Side-chain substitutions in a nanobody against a HigB family toxin

Target, a type II toxin-antitoxin HigB family toxin from Alphaproteobacteria: MRIIARNTITDFAANHPETRAPLEHWFRITKAAEWNTPQEVLASFSKSKVLNAERVRFEIGGGDYRLIAAFDFRRKIVFIKFIGTHAEYDRIDALTVSKH

Starting binder, a 122-residue nanobody: EVQLVESGGGVVQPGGSLRLSCAASGFTVSDYDMFWYRQAAGIERELIASIDSDGDTYYADSVKGRFTISRDNSENTMYLQMNSLRAEDTGLYYCVKILREKTWGYIFRLVWGQGTLVTVSS

Structure prediction before any mutation:
């Protein structure tokens, strides 16, 4: 799938070096994937949570970090909507953060 | 202040070519992922092409093989070369950058240019 945007991951990892390896793992798996449904995403990331028809929340770095992505399954595009610590995730609305 | 200014739109016959330009200010184009979106009448804006900081490119299936995204670092400008244009390519074309906002974690907003109109008609 095409991931929007790659520099989002590299910028976050630069400020959170412990996230570099797990974010690169997430990026590699997601880039190579051809998922058609949120349920197929769960097969690759079993600790992830489907939030709605397009959004999935991922656990990064053993659960210390959260990533939210919105999927366009028809076009095979993934939009990163949020990256942060678990505590930061608890303060945002996961369904609406970075909408559009 | 990030600014994106598109140019190069116009009227062209089917099978024709156009090159769109996106002049950027407030950041270095080659350091960031850059995007082309288009909007046809009555349709939501769609991502059609992107280029990342490593030069890796993406194209929507509807334009793949016909459109080429590129950049010129000396001019701080991104381009979209559009070949073999079809009537369905008619629309407003936007260049786009992601702006990070930090409040609680990394939250993202899009910065849009004004758009440049491409009309493909016989």
């Amino acid at each position: 799938m095409r991931i929007i945007a790659r520099n989002t991951i590299t910028d976050f990892a630069a400020n959170h070096p412990e996230t570099r390896a797990p974010l690169e793992h997430w990026f590699r798996i997601t880039k190579a994937a051809e998922w058609n449904t949120p349920q197929e995403v769960l097969a690759s990331f079993s600790k992830s949570k489907v939030l709605n028809a397009e959004r999935v929340r991922f656990e990064i770095g053993g659960g210390d970090y959260r990533l939210i992505a919105a999927f366009d399954f028809r076009r095979k595009i993934v939009f990163i909507k949020f990256i942060g610590t678990h505590a930061e995730y608890d303060r945002i609305d996961a369904l609406t953060v970075s909408k559009h | 202040e990030v600014q994106l200014v598109e140019s190069g739109g116009g009227v062209v016959q089917p099978g024709g070519s156009l090159r769109l330009s996106c002049a950027a200010s407030g950041f270095t184009v080659s350091d960031y992922d850059m995007f082309w979106y288009r909007q046809a009448a009555g349709i939501e804006r769609e991502l059609i092409a992107s280029i990342d900081s490593d030069g890796d490119t993406y194209y929507a299936d509807s334009v793949k093989g016909r459109f080429t995204i590129s950049r010129d670092n000396s001019e701080n400008t991104m381009y979209l070369q559009m070949n073999s244009l079809r009537a369905e390519d008619t629309g407003l074309y936007y260049c786009v950058k992601i702006l990070r906002e930090k409040t609680w974690g990394y939250i993202f907003r899009l910065v849009w240019g004004q758009g440049t109109l491409v009309t493909v008609s016989s």

The target site comprised strands (R2 to I4, I77, F79 to G84), helical residues (N7, T8, D11, F12, N15, E88, R91) and loop residues (A5, R75, I92, V97, S98, H100). Numbering ran sequentially along each chain, without an antibody scheme. Every structure and binding outcome came from computation rather than measurement. Each trial modified the best design so far, the incumbent.

In trial 1, the binder bearing S50→I in CDR2 and R100→I in CDR3 was predicted to engage the target far more tightly than the starting design. Position 50 exchanged a hydrogen bond to target R2 for nonpolar contact with target I4. R100 had only grazed target N15, whereas I100 lay against target T8. Elsewhere, binder D52 gained a salt bridge to target R2, and binder D56 lost one to target K31. Better hydrophobic packing may have contributed, but neither mutation was tested alone. Both were carried forward.

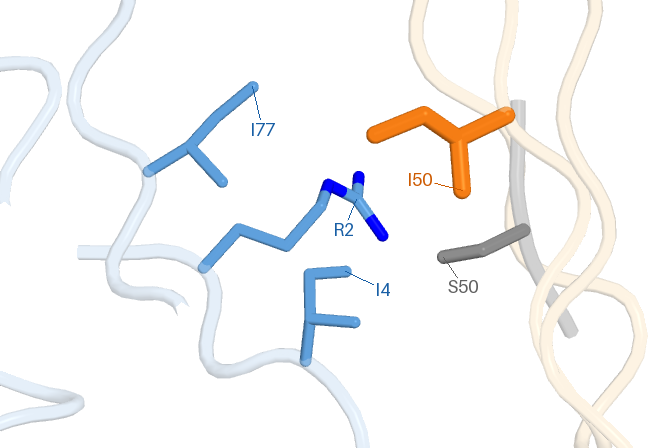
S50→I with target R2, I4 and I77, showing the old side chain in gray, the new in orange and target residues in blue. In every panel, a dashed line is a polar contact in that particular model; a bond that most other predictions lack is treated as absent in the text.

In trial 2, I107→W in CDR3 was roughly binding-neutral in the prediction. Isoleucine had touched target F82 and V97, while tryptophan retained only V97. The larger ring apparently offered no net advantage on this hydrophobic patch, and I107 stayed.

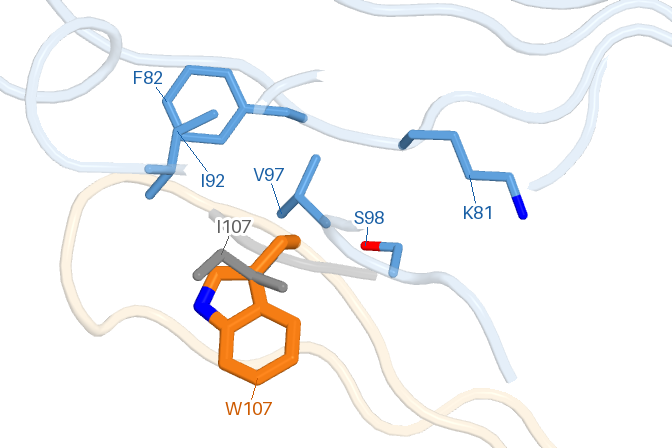
I107→W with target F82, I92 and V97.

Trial 3, D33→L in CDR1, was a probable impairment of modelled binding. Aspartate had lightly brushed target I3, I4 and A5. Leucine settled against A5, but the binder lost the D52 salt bridge to target R2 and the D31 backbone hydrogen bond to target N7. These polar losses may have outweighed the added packing, and the mutation was dropped.

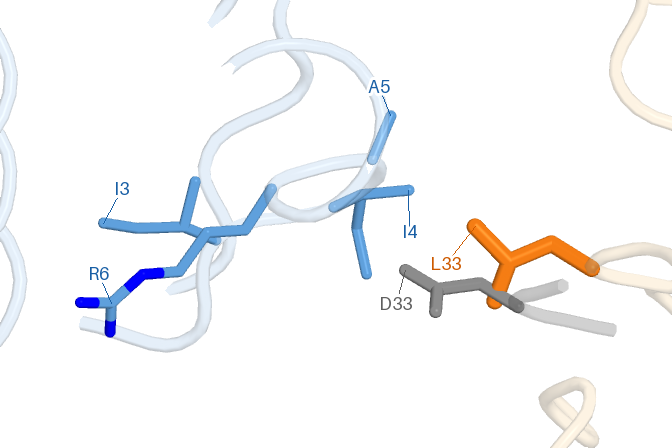
D33→L with target I3, I4, A5 and R6.

In trial 4, the CDR3 variant Y106→L was expected to bind less strongly than the incumbent. Leucine preserved contact with target F12 and the backbone pairing with target I83, but gave up tyrosine's hydrogen bonds to target D11 and N15. This partly polar helix face seemed to suit a ring carrying a hydroxyl, and Y106 remained.

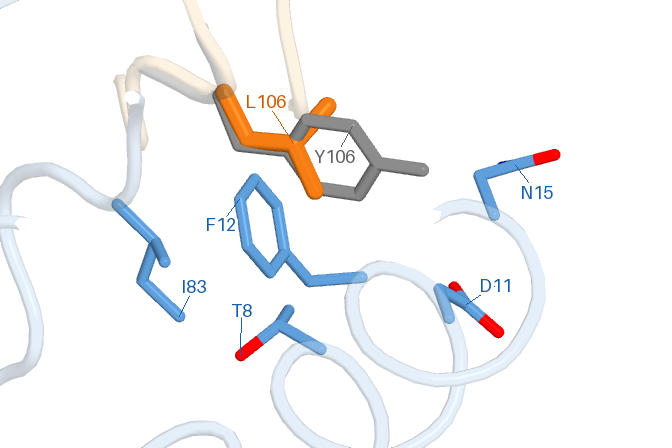
Y106→L with target D11, F12, N15 and I83.

In trial 5, Y106→T with F108→Y in CDR3 amounted to a predicted loss for binding. Threonine touched target T8 instead of D11, F12 and N15. Binder F108 had nestled among target T8 and I80 to I83, whereas Y108 met target I4, A5 and H100 and lacked the backbone hydrogen bonds to target K81 and S98. Either change could have been responsible, and neither was kept.

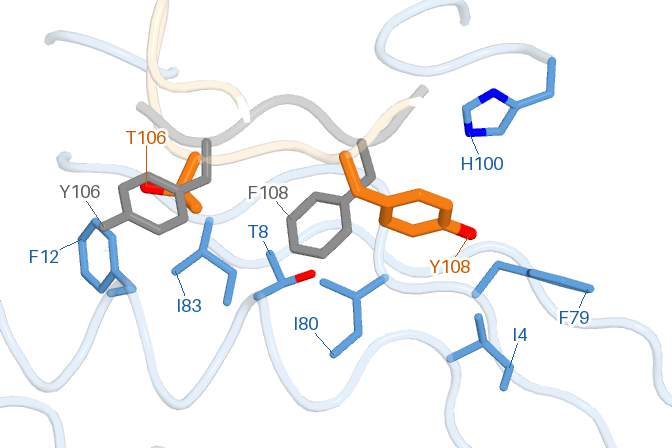
Y106→T and F108→Y with target I4, T8, F12, I83 and H100.

In trial 6, the computed binding outcome for G105→S in CDR3, relative to the incumbent, was a loss. Glycine had made a backbone hydrogen bond to target E88. Serine also bonded to E88 and reached target F82, but neighboring binder W104 lost contact with target R91. Even a small side chain may have disturbed the loop, and glycine was retained.

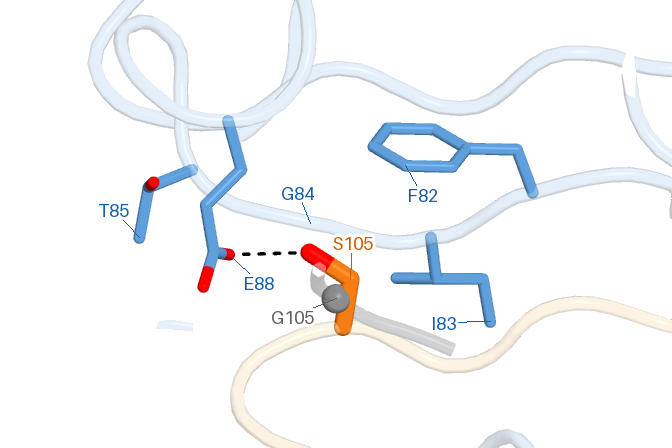
G105→S with target F82, G84 and E88.

In trial 7, the binder bearing G105→Y was predicted to engage the target far less tightly than the incumbent. Tyrosine lay against target F82, E88 and I92, but the backbone bond to E88 disappeared and binder I107 lost its contact with target F82. The ring probably crowded out existing interactions, and the variant was set aside.

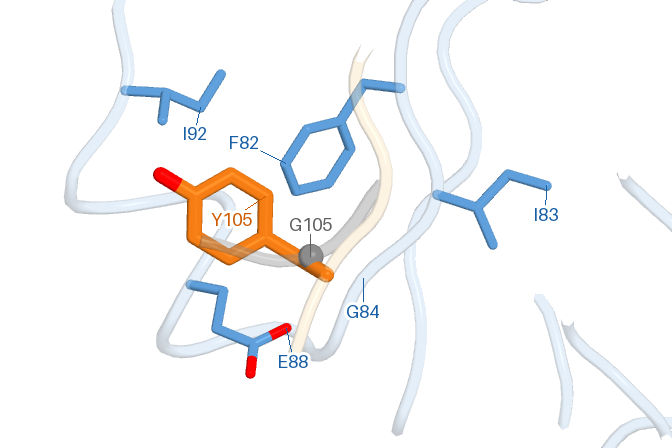
G105→Y with target F82, E88 and I92.

In trial 8, Y58→L in CDR2 was a loss for modelled binding. Tyrosine had spanned target R2, R75 and I77, whereas leucine reached only R2, and binder D56 lost its salt bridge to that arginine. A broad aromatic face likely covered these long side chains better. The incumbent stood.

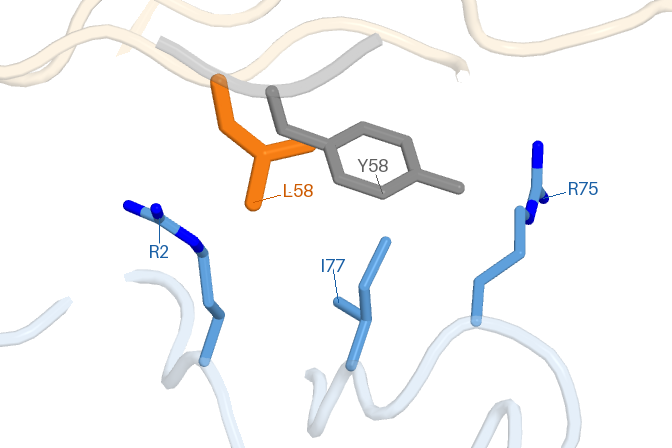
Y58→L with target R2, R75 and I77.

Trial 9, G105→P, registered as a large impairment of predicted binding. The variant could not be placed reliably on the target, so no contacts explained the result. Proline restricts the backbone and lacks an amide hydrogen, either of which might disrupt the arrangement glycine adopted beside target E88. It was not adopted.

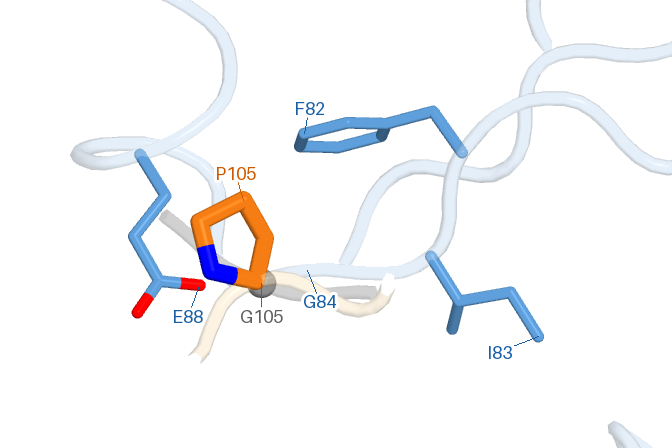
G105→P with target F82, I83, G84 and E88.

In trial 10, the CDR3 variant W104→L was expected to bind more strongly. Tryptophan had rested on target R91 alone, while leucine contacted target E88, R91 and I92. The smaller, branched side chain appeared to fit better between the isoleucine and the aliphatic stems of the two charged residues. This variant became the incumbent.

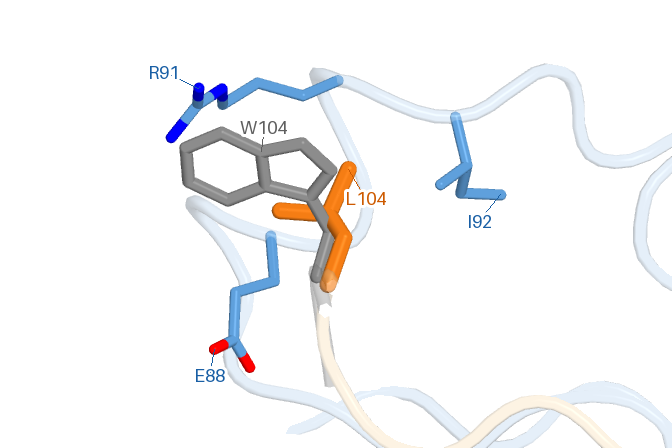
W104→L with target E88, R91 and I92.

In trial 11, T57→M in CDR2 was essentially a non-event for computed binding. Both residues made a backbone hydrogen bond to target R2, which suggested that the side chain mattered little. T57 was left in place.

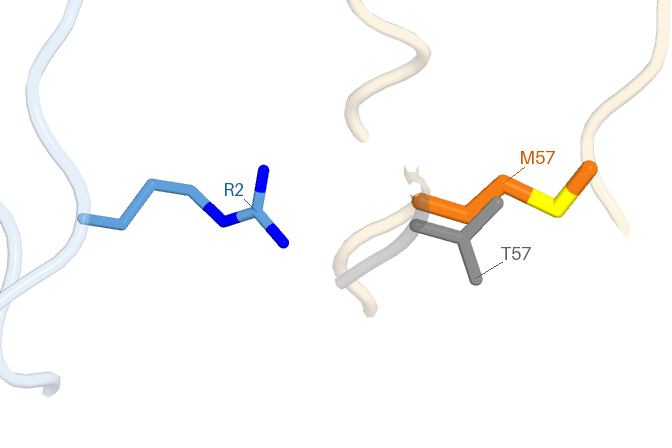
T57→M with target R2.

In trial 12, the predicted binding outcome for D33→K, compared with the incumbent, was a large loss. Lysine leaned on target I4, which aspartate had only skimmed, while binder D31 lost its bond to target N7 and binder Y58 lost contact with target R75. A positive charge near target R6 may have been unfavorable, consistent with the smaller penalty for neutral leucine. D33 was retained.

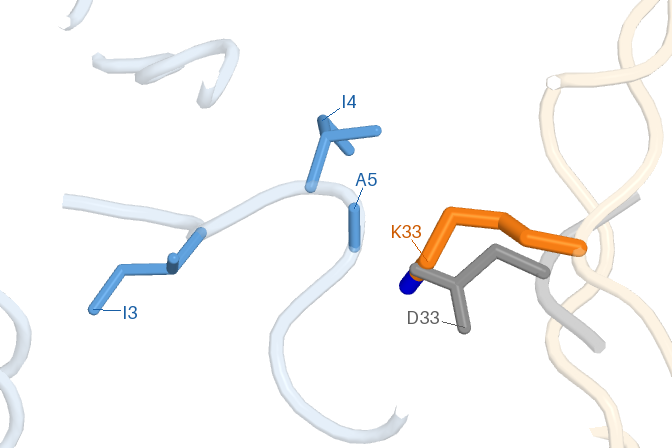
D33→K with target I3, I4 and A5.

In trial 13, the binder bearing F108→P was predicted to engage the target more tightly than the incumbent. Proline gave up contact with target I80 and the backbone pairing with target K81. It still touched K81, kept the backbone hydrogen bond to target S98, and added packing against target T8 and S98. The contacts alone did not clearly explain the gain, though proline may have stiffened CDR3 in a suitable shape. The mutation was carried forward.

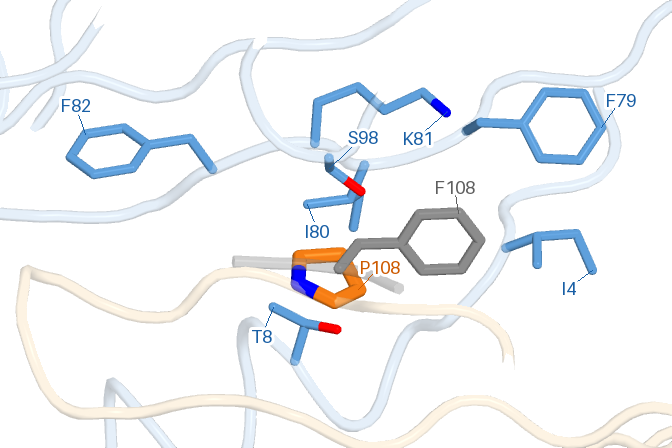
F108→P with target T8, I80, K81 and S98.

In trial 14, F35→Q in CDR1 with G105→L in CDR3 was a large loss for computed binding. F35 had covered target I4 and G105 had bonded to target E88, but the variant yielded no trustworthy bound structure for comparison. The result matched the other replacements of G105, although the share due to F35→Q was unknown. Both were discarded.

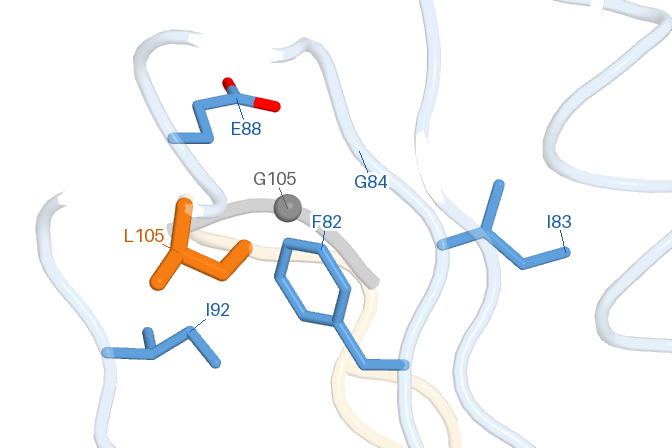
G105→L with target F82, E88 and I92.

Trial 15, L104→Y with Y106→Q, was a probable impairment of modelled binding. Y104 hydrogen-bonded to target R91 and still touched target I92, but no longer met target E88. Q106 kept the contacts with target D11, F12 and I83 but lost the hydrogen bond to target N15. Either loss might have mattered, and the incumbent was unchanged.

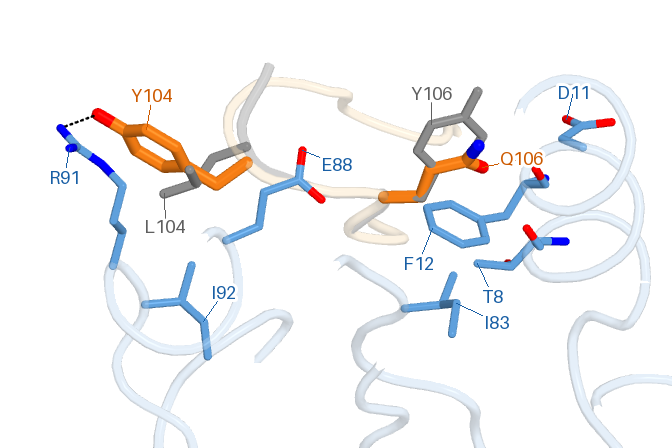
L104→Y and Y106→Q with target D11, F12, E88, R91 and I92.

In trial 16, the variant combining Y32→Q in CDR1 with P108→K in CDR3 was expected to bind far less strongly. Position 32 stayed at the fringe of target N7. K108 kept the backbone bond to target S98 but brought a positive charge close to target K81, and binder I50 lost contact with target I4. Charge repulsion was a plausible cause, though the mutations were not separated. Neither was kept.

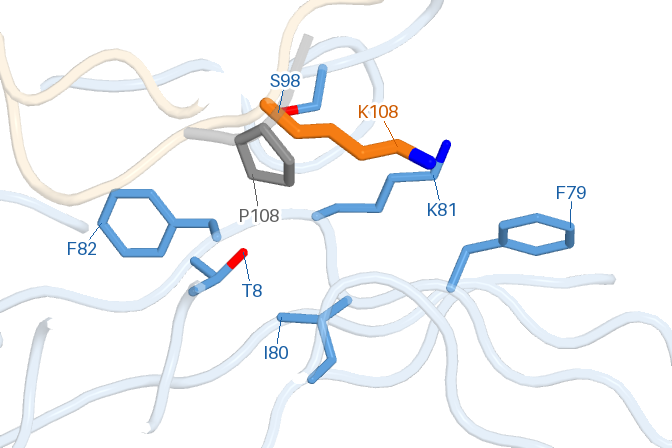
P108→K with target T8, K81 and S98.

The best design overall carried S50→I, R100→I, W104→L and F108→P. Its interface was modelled with confidence, and its predicted binding ranked far above that of the starting design.

Final sequence: EVQLVESGGGVVQPGGSLRLSCAASGFTVSDYDMFWYRQAAGIERELIAIIDSDGDTYYADSVKGRFTISRDNSENTMYLQMNSLRAEDTGLYYCVKILIEKTLGYIPRLVWGQGTLVTVSS

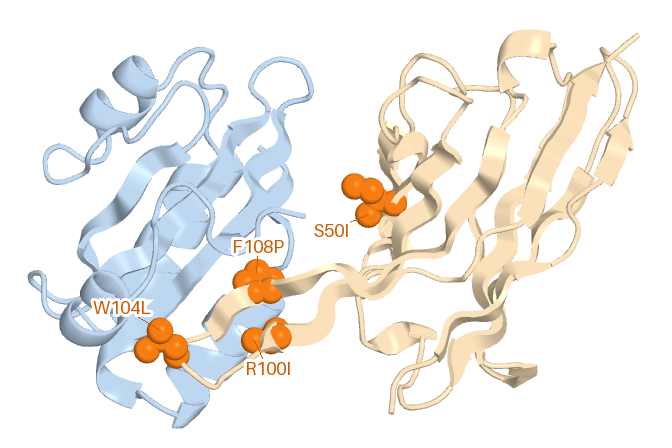
The whole final complex, with the target in pale blue, the binder in pale orange and the side chains that differ from the start as orange spheres.

The predictions favored an interface carried largely by the binder's CDR3. They preferred leucine at 104 against target E88, R91 and I92, glycine at 105, and tyrosine at 106 to reach target D11, F12 and N15 while pairing with the backbone of target I83. Position 107 accepted either isoleucine or tryptophan beside target V97, and proline fared best at 108. Outside that loop, they favored aspartate at binder position 33 and an aromatic residue at 58 across target R2 and I77, with binder D52 supplying a salt bridge to R2. Isoleucines at 50 and 100, facing target I4 and T8 respectively, were favored as a pair.

The predictions argued against replacing binder G105, particularly with a bulky residue or proline, and against exchanging Y58 or Y106 for leucine. They also disfavored lysine at binder position 33 and, less certainly, at 108 near target K81. Extra contacts did not reliably improve predicted binding when established ones were displaced.